The target is PTS system transporter subunit IIB.

Target sequence: MNKKIVAVCESERSLNSLKMAANDLGFDLVYEIQENDNIKNELSIYDIEDASIVLFVTSDSIESIEKIDRFIDREFYEVDPKYIIEDAKSIVSEILIDLN

Starting antibody Fv, with VH and VL each numbered sequentially: VH: QVQLVQSGAEVKKPGASVKVSCKGSGYDIRPAINHWVRQAPGQRLEWIGEIEADDGDAKYNQKFKGRVTLTVDISASTAYMELSSLRSEDTAVYYCARAFMFLKRPASEIWGQGTLVTVSS VL: DVVMTQSPLSLPVTPGEPASISCRSSQSLLDSDGHIFLNWYLQKPGQSPQLLIYGVFRRASGVPDRFSGSGSGTDFTLKISRVEAEDVGVYYCMQSLQYPRTFGQGTKVEIK

Co-folded model of the target and the binder:
């Protein structure tokens, strides 16, 4: 059974790195992008409730994320976008290992 | 399974050195940050230092400056703490712990079982 | 060094009742990005410390929801809504904003 990862990214660049990792590792990825109070491709309640984990790939504090209340009861990780851009596959692999 | 296994208890004389190992399994050590913490009998936890596995960058509690050296053998997935010029007040349980450098906060921190180091004449 | 001060140092509890532990830092634990670097650990008898709470209020993976953290700036609280027998041990707060990272004195929680 594939893990489903929900991501909140600050940029297309971070998102594209995660998409490549999803293809390589075979996990399902659903995502939104938040830039300057704008939400692009906003996640549905069903997406969030169904997620195995939530990734915040943002430079700013999680407290500044738009509509953060959607995620308050979910297990999540705050990942520095720098590392995702460098090697999303390795980062997500380690997170998925720790879940087991 | 993910775990940290430390080397066994040691008894040392004042002035000697001790090297404690911390072997990780079930994860990639390269993005890890290994922390070292000690606990003297009946005392609070005390942070010794940390080392980034991939580049060997280490930070130390200045209390131990010049006496502690942290290293990592990536191929063995093992972190080491060496403490020199031992004194009786260095008697403590020494713990290693692992976090990941890519996480902004330590959501997935794990600890080794601890290593008792006893310093006595 | 940032001094971390816990109270009480000893906390006898009755199972099923709430418990509360206070931690105060000698300086603010808030960084320029808005993160607060305060963790809580539990060391059960004969065991290694384990992370309970990070970032003031976030439960680590597998930690029951009866544990909650709160606070800001220099004053922090760990609460256990209904204490269970397996919650006994020594609780430590720790700051990781400044080097060296520093722990509180510990609060020993035990069943009456």
């Amino acid at each position: 059974m594939n893990k489903k990862i929900v991501a909140v990214c600050e940029s297309e660049r971070s998102l594209n790195s995660l998409k490549m990792a999803a293809n390589d590792l075979g996990f399902d990825l659903v995502y939104e992008i938040q830039e300057n109070d704008n939400i692009k491709n906003e996640l549905s309640i069903y997406d969030i409730e169904d997620a195995s984990i939530v990734l915040f790939v943002t430079s700013d504090s999680i407290e500044s994320i738009e509509k953060i209340d959607r995620f308050i009861d979910r297990e999540f990780y705050e990942v520095d976008p720098k590392y995702i851009i460098e090697d999303a596959k390795s980062i997500v692999s380690e997170i998925l290992i720790d879940l087991n | 399974q993910v775990q940290l296994v430390q080397s066994g208890a040691e008894v040392k004389k004042p002035g000697a050195s001790v090297k404690v190992s911390c072997k990780g399994s079930g994860y990639d050590i390269r993005p890890a940050i290994n922390h070292w913490v000690r606990q003297a009998p009946g005392q609070r936890l005390e942070w010794i230092g940390e080392i980034e596995a991939d580049d060997g960058d280490a930070k130390y509690n200045q209390k131990f400056k010049g006496r502690v050296t942290l290293t990592v053998d990536i191929s063995a997935s093992t972190a080491y703490m060496e403490l020199s010029s031992l004194r009786s007040e260095d008697t403590a349980v020494y713990y290693c712990a692992r976090a990941f450098m890519f996480l902004k906060r330590p959501a997935s921190e794990i600890w080794g079982q601890g290593t008792l180091v006893t310093v006595s004449s | 060094d940032v001094v971390m001060t816990q109270s009480p140092l000893s906390l006898p509890v009755t199972p099923g009742e709430p418990a509360s532990i206070s931690c105060r830092s000698s300086q603010s634990l808030l960084d320029s990005d808005g993160h607060i670097f305060l963790n809580w650990y539990l060391q059960k008898p004969g065991q290694s410390p384990q992370l309970l709470i990070y970032g003031v209020f976030r439960r680590a993976s597998g930690v029951p929801d009866r544990f909650s953290g709160s606070g800001s700036g220099t004053d922090f609280t760990l609460k256990i809504s209904r204490v269970e027998a397996e919650d006994v041990g020594v609780y430590y707060c720790m700051q990781s904003l400044q080097y060296p990272r520093t722990f509180g004195q510990g609060t020993k929680v035990e069943i009456k």

All the structures and binding effects described here are computed predictions, not measurements.

## Mutant 1

Do VH Arg105 to Lys and VL Asp33 to Tyr make the antibody less effective at binding? Yes, it is predicted to be far less effective. In the starting design, VH Arg105 in CDR-H3 forms a salt bridge with target Glu78, while VL Asp33 in CDR-L1 grazes target Ser61. The mutant cannot be placed reliably on the target, so its contacts offer no explanation. The start remains the running best.

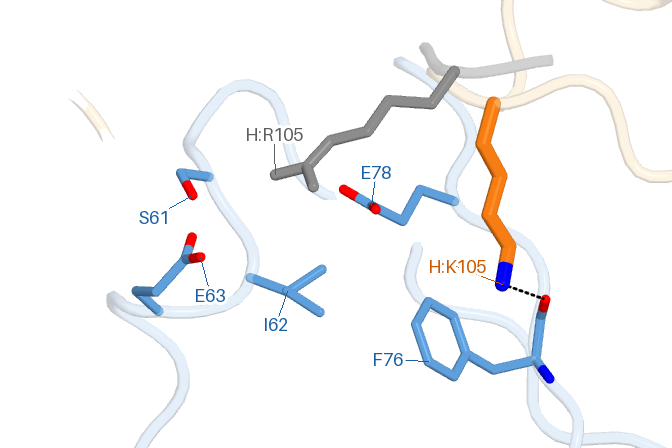
VH Arg105 to Lys, with the old side chain in gray, the new one in orange, and target residues including Glu63, Phe76 and Glu78 in blue. Dashes in these pictures mark polar contacts in a single prediction; the discussion ignores those that don't recur across predictions.

## Mutant 2

Do VH Pro31 to Tyr and VH Lys104 to Ile give better affinity than the running best? Yes, predicted affinity is far better. In CDR-H1, VH Pro31 only brushes target Glu94, whereas the tyrosine lies against the target's helical Ser90, Ile91 and Glu94.

In CDR-H3, VH Ile104 gives up lysine's hydrogen bonds to the backbone of target Thr58 and Asp60. It keeps the backbone hydrogen bond with target Glu78 and the packing along Glu78, Val79 and Asp80. Both mutations plausibly bury more nonpolar surface, and both are carried forward.

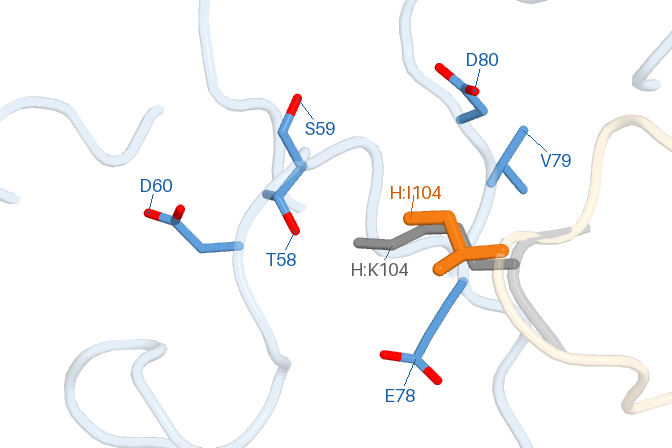
VH Lys104 to Ile beside target Thr58, Asp60, Glu78, Val79 and Asp80.

## Mutant 3

Is the mutant with VH Asp28 to Asn and VH Leu103 to Tyr an improvement? No, its predicted binding is on par with the running best. VH Asn28 in CDR-H1 keeps the backbone hydrogen bond and packing with target Glu94 while removing a negative charge beside it. In CDR-H3, VH Leu103 touches target Tyr77, and the tyrosine also reaches Val79 and Ile95. These attractive-looking changes bring no net gain, and neither is kept.

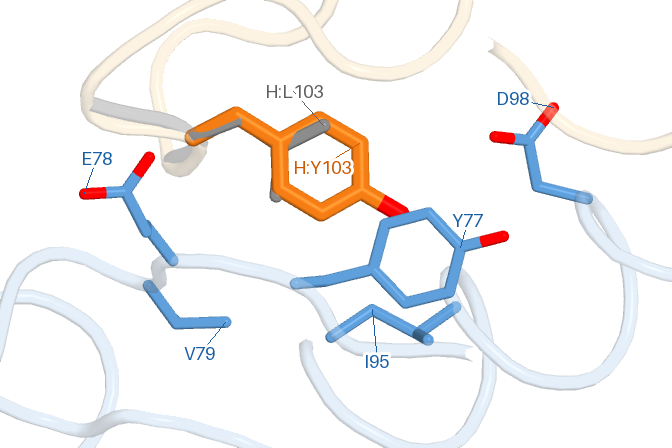
VH Leu103 to Tyr near target Tyr77, Val79 and Ile95.

## Mutant 4

With VH Asp54 to Arg and VL Tyr54 to Phe, does the antibody retain less affinity? No, it is predicted to hold more. VH Asp54 in CDR-H2 has no stable partner, but the longer, positive arginine forms a salt bridge with target Glu86. The VL framework mutation loses faint contacts with target Phe76 and Glu78.

Elsewhere, VL His35 now meets target Asp60, and VL Asp33 gains a backbone hydrogen bond with target Ser61 while approaching Asp60's negative charge. The salt bridge is a likely contributor, though it is not tested alone. Both mutations join the running best.

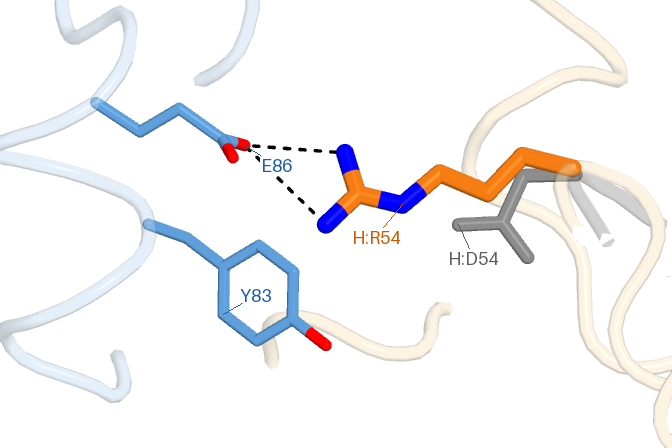
VH Asp54 to Arg with target Tyr83 and Glu86.

## Mutant 5

If the budget covers only mutants that improve binding, does VH Leu103 to Asp with VH Ser108 to Lys qualify? It doesn't; predicted binding goes down. VH Asp103 still touches target Tyr77, but a carboxylate probably suits that ring less well than leucine does. Further along CDR-H3, VH Ser108 hydrogen-bonds to target Asp98, and the lysine bonds to that residue's backbone without forming a salt bridge.

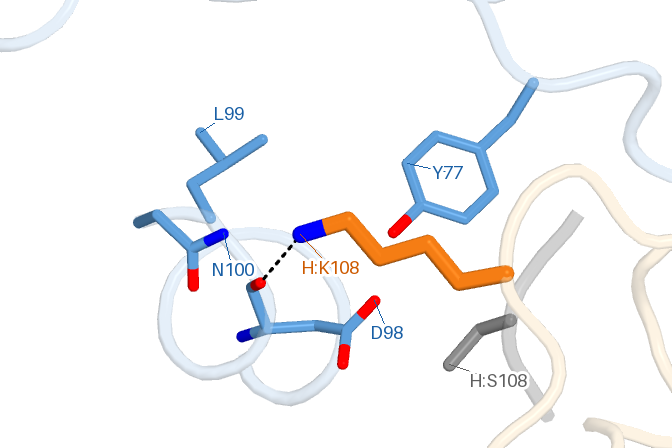
VH Ser108 to Lys near target Tyr77 and Asp98.

## Mutant 6

Do VH Glu52 to Arg and VH Arg54 to Glu render the binder less effective? Yes, modelled binding is weaker. VH Glu52 has no lasting target contact, and arginine there puts a positive charge near target Lys82. VH Glu54 loses the salt bridge with target Glu86. The swap preserves the net charge of CDR-H2, which suggests that the placement of each charge matters.

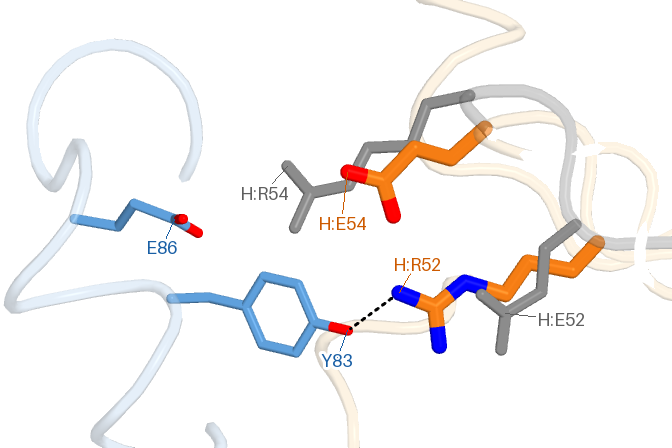
VH Arg54 to Glu and VH Glu52 to Arg, with target Tyr83 and Glu86.

## Mutant 7

Do VH Met101 to Ala and VH Leu103 to Asp give better affinity? No, computed affinity is poorer. These CDR-H3 positions still touch target Tyr83 and Tyr77, respectively, and new contacts appear elsewhere, including a hydrogen bond from VH Tyr31 to target Asp87. The pattern of contacts therefore does not explain the loss. One possibility is that both replacements offer the rings less hydrophobic surface.

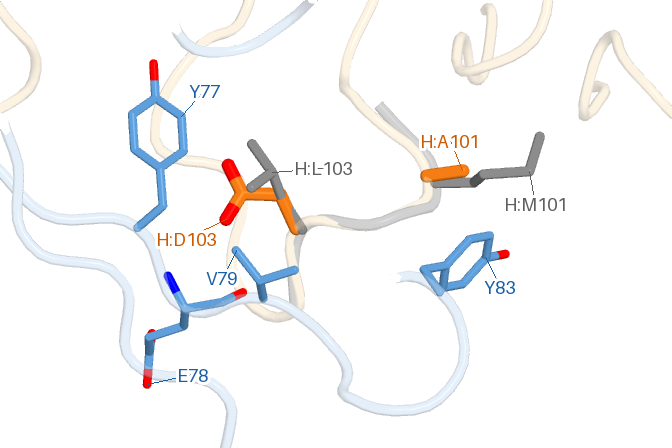
VH Leu103 to Asp and VH Met101 to Ala beside target Tyr77 and Tyr83.

## Mutant 8

Does VL Asp33 to Asn with VL His35 to Phe improve on the running best? No, predicted binding takes a large step backward. VL Asn33 removes the like charge near target Asp60, but the backbone hydrogen bond with Ser61 goes too. Where VL His35 rests against target Asp60 and Ser61, the phenylalanine meets Ile62 instead. CDR-L1 appears to lose its footing on this target loop.

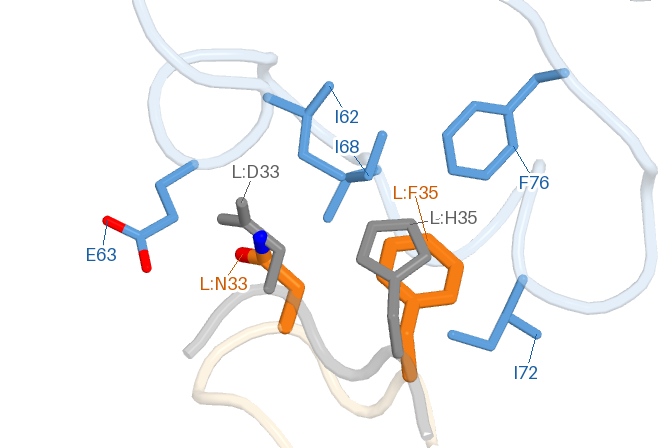
VL His35 to Phe and VL Asp33 to Asn near target Ile62, Glu63 and Phe76, with the old binder overlaid on the new pose.

## Mutant 9

Do VH Met101 to Tyr and VH Ile104 to Thr leave less affinity than the running best has? Yes, far less is predicted. VH Tyr101 touches target Tyr83 as methionine does. VH Thr104 keeps the backbone bond with target Glu78 and the contact with Asp80, but stops packing against Glu78 and Val79.

VH Arg54 also loses its salt bridge with target Glu86, although VH Arg105 gains one with target Glu63. Thinner coverage of the strand by the smaller, polar threonine may be part of the cost.

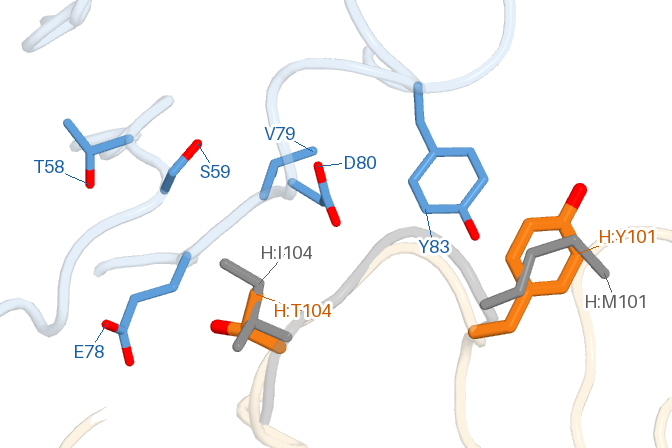
VH Ile104 to Thr and VH Met101 to Tyr, with target Glu78, Val79, Asp80 and Tyr83.

## Mutant 10

On a budget reserved for better binders, does VH Arg98 to Thr with VH Phe100 to Val make the cut? It doesn't; predicted binding falls sharply. In the running best, VH Phe100 leans on target Asp98 and VH Arg98 just reaches it. Neither shorter replacement holds a contact, and VH Ile104 stops packing against target Glu78 and Val79. The original side chains may help support the shape of CDR-H3.

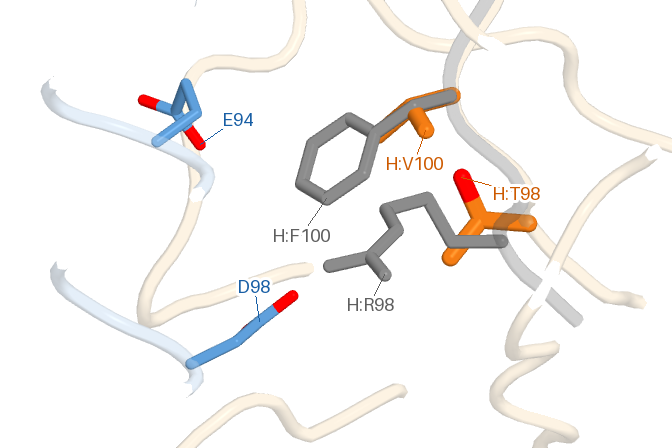
VH Phe100 to Val and VH Arg98 to Thr near target Glu94 and Asp98.

## Mutant 11

Do VH Phe100 to Val and VL Asp33 to Ile make binding less effective? Yes, much less effective in the prediction. VH Val100 again loses contact with target Asp98. VL Ile33 sits against target Asp60 without charge repulsion, but lacks the backbone bond to Ser61. Two large losses now share the valine, which casts suspicion on it without isolating its effect.

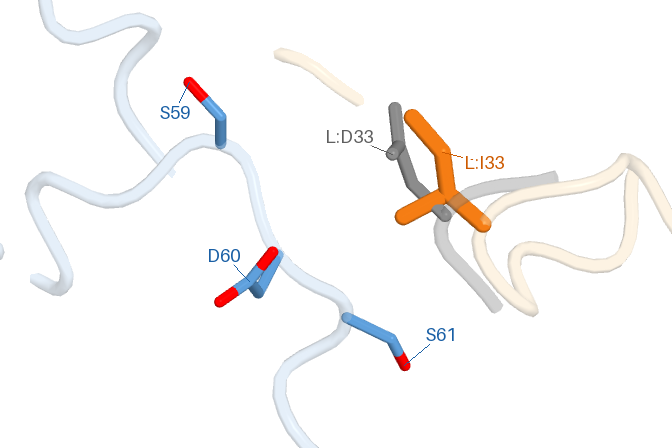
VL Asp33 to Ile beside target Ser59, Asp60 and Ser61.

## Mutant 12

Do VH Arg105 to Tyr and VL Arg101 to Tyr raise affinity above the running best? Yes, modelled affinity is better. VH Tyr105 trades the salt bridge with target Glu78 for packing against the same residue, so that charge pair seems dispensable. VL position 101, in CDR-L3, has no persistent target contact before or after, and any effect there is probably indirect.

VH Tyr31 gains a hydrogen bond to target Asp87, while VH Ile104 and VL His35 lose contact with target Val79 and Asp60, respectively. No single cause stands out. Both mutations are carried forward.

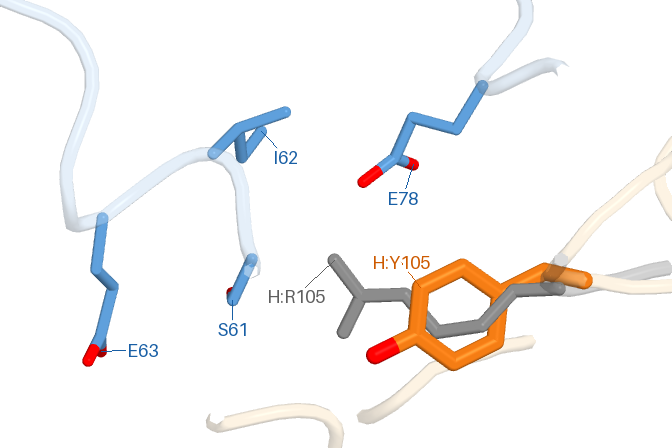
VH Arg105 to Tyr with target Ser61, Ile62, Glu63 and Glu78.

## Mutant 13

Is VH Tyr31 to Ala with VL Phe57 to Tyr an improvement? No, predicted binding is about level. VH Ala31 loses the hydrogen bond to target Asp87 and the packing against Ser90 and Ile91, and only skims Glu94. In CDR-L2, VL Phe57 hardly reaches target Ile62, whereas the tyrosine contacts and hydrogen-bonds to Glu63. VL Arg58 adds a salt bridge to that same glutamate. Gains on VL may offset losses on VH, and the running best is unchanged.

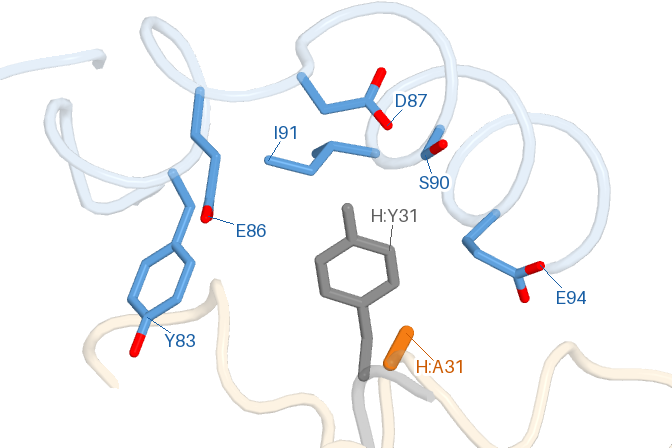
VH Tyr31 to Ala near target Asp87, Ser90, Ile91 and Glu94.

## Mutant 14

Does the mutant with VH Phe102 to Trp and VH Ser108 to Ile retain less affinity? Yes, it is expected to retain less. VH Phe102 in CDR-H3 nestles among target Tyr83, Ile91, Glu94 and Ile95. Tryptophan exchanges the Glu94 contact for Val79 and keeps the backbone bond with target Asp80.

VH Ile108 has no hydroxyl and loses the bond to target Asp98. VH Tyr31 also parts from target Ser90, and VH Ala107 from target Tyr77, so the added bulk may displace neighbors.

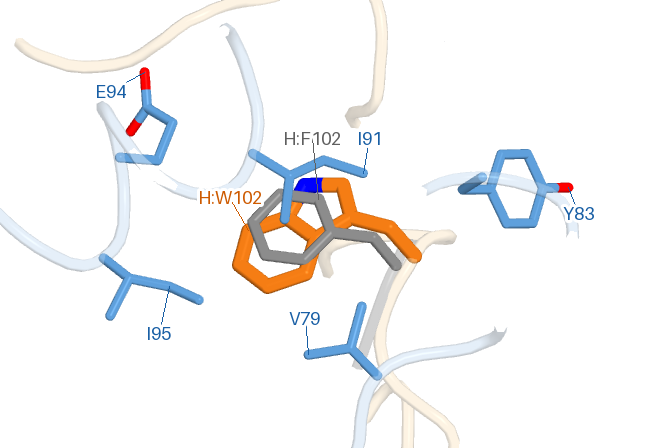
VH Phe102 to Trp among target Val79, Tyr83, Ile91, Glu94 and Ile95.

## Mutant 15

If only gains in binding are worth paying for, does VH Ser108 to Glu with VL His35 to Asn qualify? It doesn't; computed binding drops steeply. VH Glu108 packs against target Tyr77 and Asp98 and hydrogen-bonds to the tyrosine, but replaces serine's bond to Asp98 with a nearby like charge. VL Asn35 touches target Ser61 as histidine does. Repulsion, crowding or loss of the histidine ring could each contribute.

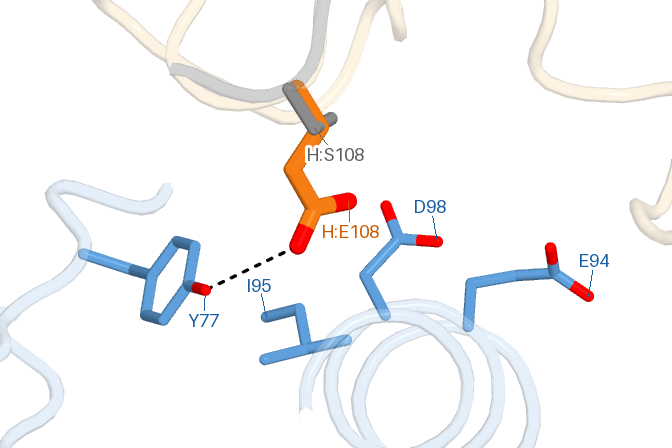
VH Ser108 to Glu beside target Tyr77 and Asp98.

## Mutant 16

Do VH Ser108 to Arg and VL His35 to Leu render the antibody less effective? Yes, its predicted binding is far weaker. In place of serine's hydrogen bond, VH Arg108 forms salt bridges with target Glu75 and Asp98 and hydrogen-bonds to Tyr77. VL Leu35 keeps the contact with target Ser61, while VH Tyr31 loses its bond to target Asp87.

These contacts do not readily explain so large a loss. Since mutants with either charge at VH 108 fare badly, size there or the accompanying loss of VL His35 may matter more.

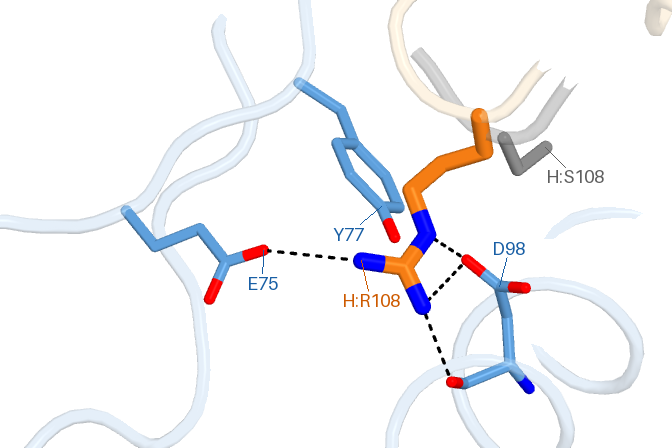
VH Ser108 to Arg with target Glu75, Tyr77 and Asp98.

## Mutant 17

Do VH Tyr31 to Met and VH Ala107 to Leu give better affinity? No, predicted affinity is far poorer. VH Met31 still covers target Ser90 and Ile91 and adds Glu94, but loses the hydrogen bond to Asp87. VH Leu107 in CDR-H3 touches target Tyr77 as alanine does. Because mutant 13 gives up VH Tyr31 at no net cost, crowding by leucine is a reasonable suspect, though that earlier mutant may have had help from VL.

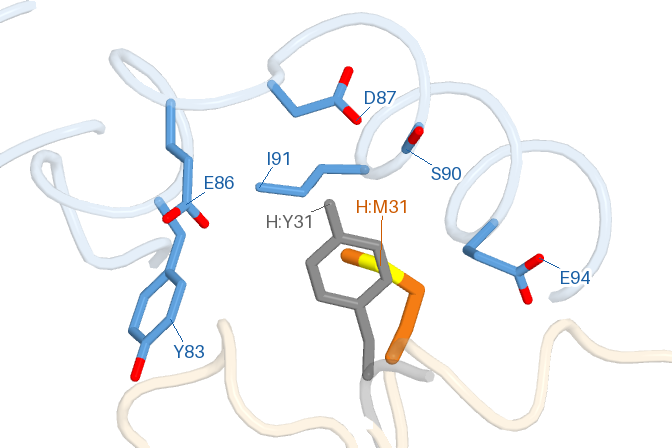
VH Tyr31 to Met near target Asp87, Ser90, Ile91 and Glu94.

## The best design

Mutant 12 is the best overall, with a confidently modelled interface and far better predicted binding than the start. It carries VH Pro31 to Tyr, Asp54 to Arg, Lys104 to Ile and Arg105 to Tyr, along with VL Tyr54 to Phe and Arg101 to Tyr.

Final sequence: VH: QVQLVQSGAEVKKPGASVKVSCKGSGYDIRYAINHWVRQAPGQRLEWIGEIEARDGDAKYNQKFKGRVTLTVDISASTAYMELSSLRSEDTAVYYCARAFMFLIYPASEIWGQGTLVTVSS VL: DVVMTQSPLSLPVTPGEPASISCRSSQSLLDSDGHIFLNWYLQKPGQSPQLLIFGVFRRASGVPDRFSGSGSGTDFTLKISRVEAEDVGVYYCMQSLQYPYTFGQGTKVEIK

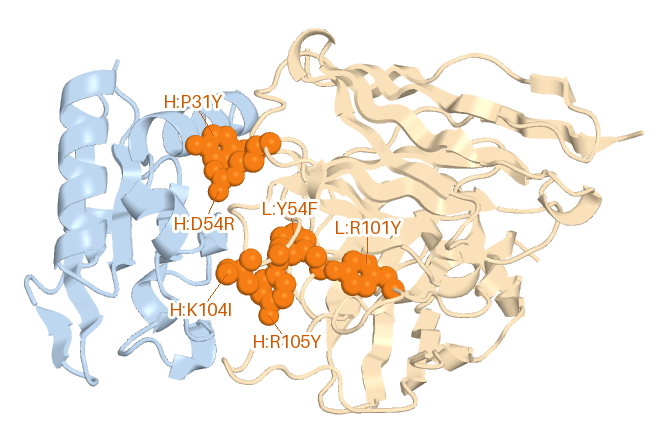
The whole final complex, with the target in pale blue, the binder in pale orange and side chains that differ from the start as orange spheres.

## What this target wants

The predictions favor a largely hydrophobic CDR-H3, with backbone hydrogen bonds from VH Phe102 and Ile104 to target Asp80 and Glu78. VH Phe102 fits among target Tyr83, Ile91 and Ile95. Around it, VH Phe100, Met101, Leu103 and Tyr105 cover target Glu94, Tyr83, Tyr77 and Glu78, respectively. Small residues appear preferable at VH Ala107 and Ser108, beside target Tyr77 and Asp98.

At the edges, the favored design places an aromatic VH Tyr31 against the target helix and a positive VH Arg54 by target Glu86. It keeps VL Asp33 and His35 at target Ser61, and every mutant that replaces either is predicted to bind far worse.

Because mutations come in pairs, these individual preferences remain inferences. The predictions argue against aspartate at VH 103, valine at VH 100, threonine at VH 104, bulk at VH 107 or 108, and swapped charges in CDR-H2. Although the target surface is acidic, they do not reward positive charge everywhere: the best design adds an arginine where it has a partner and replaces other basic residues with neutral ones.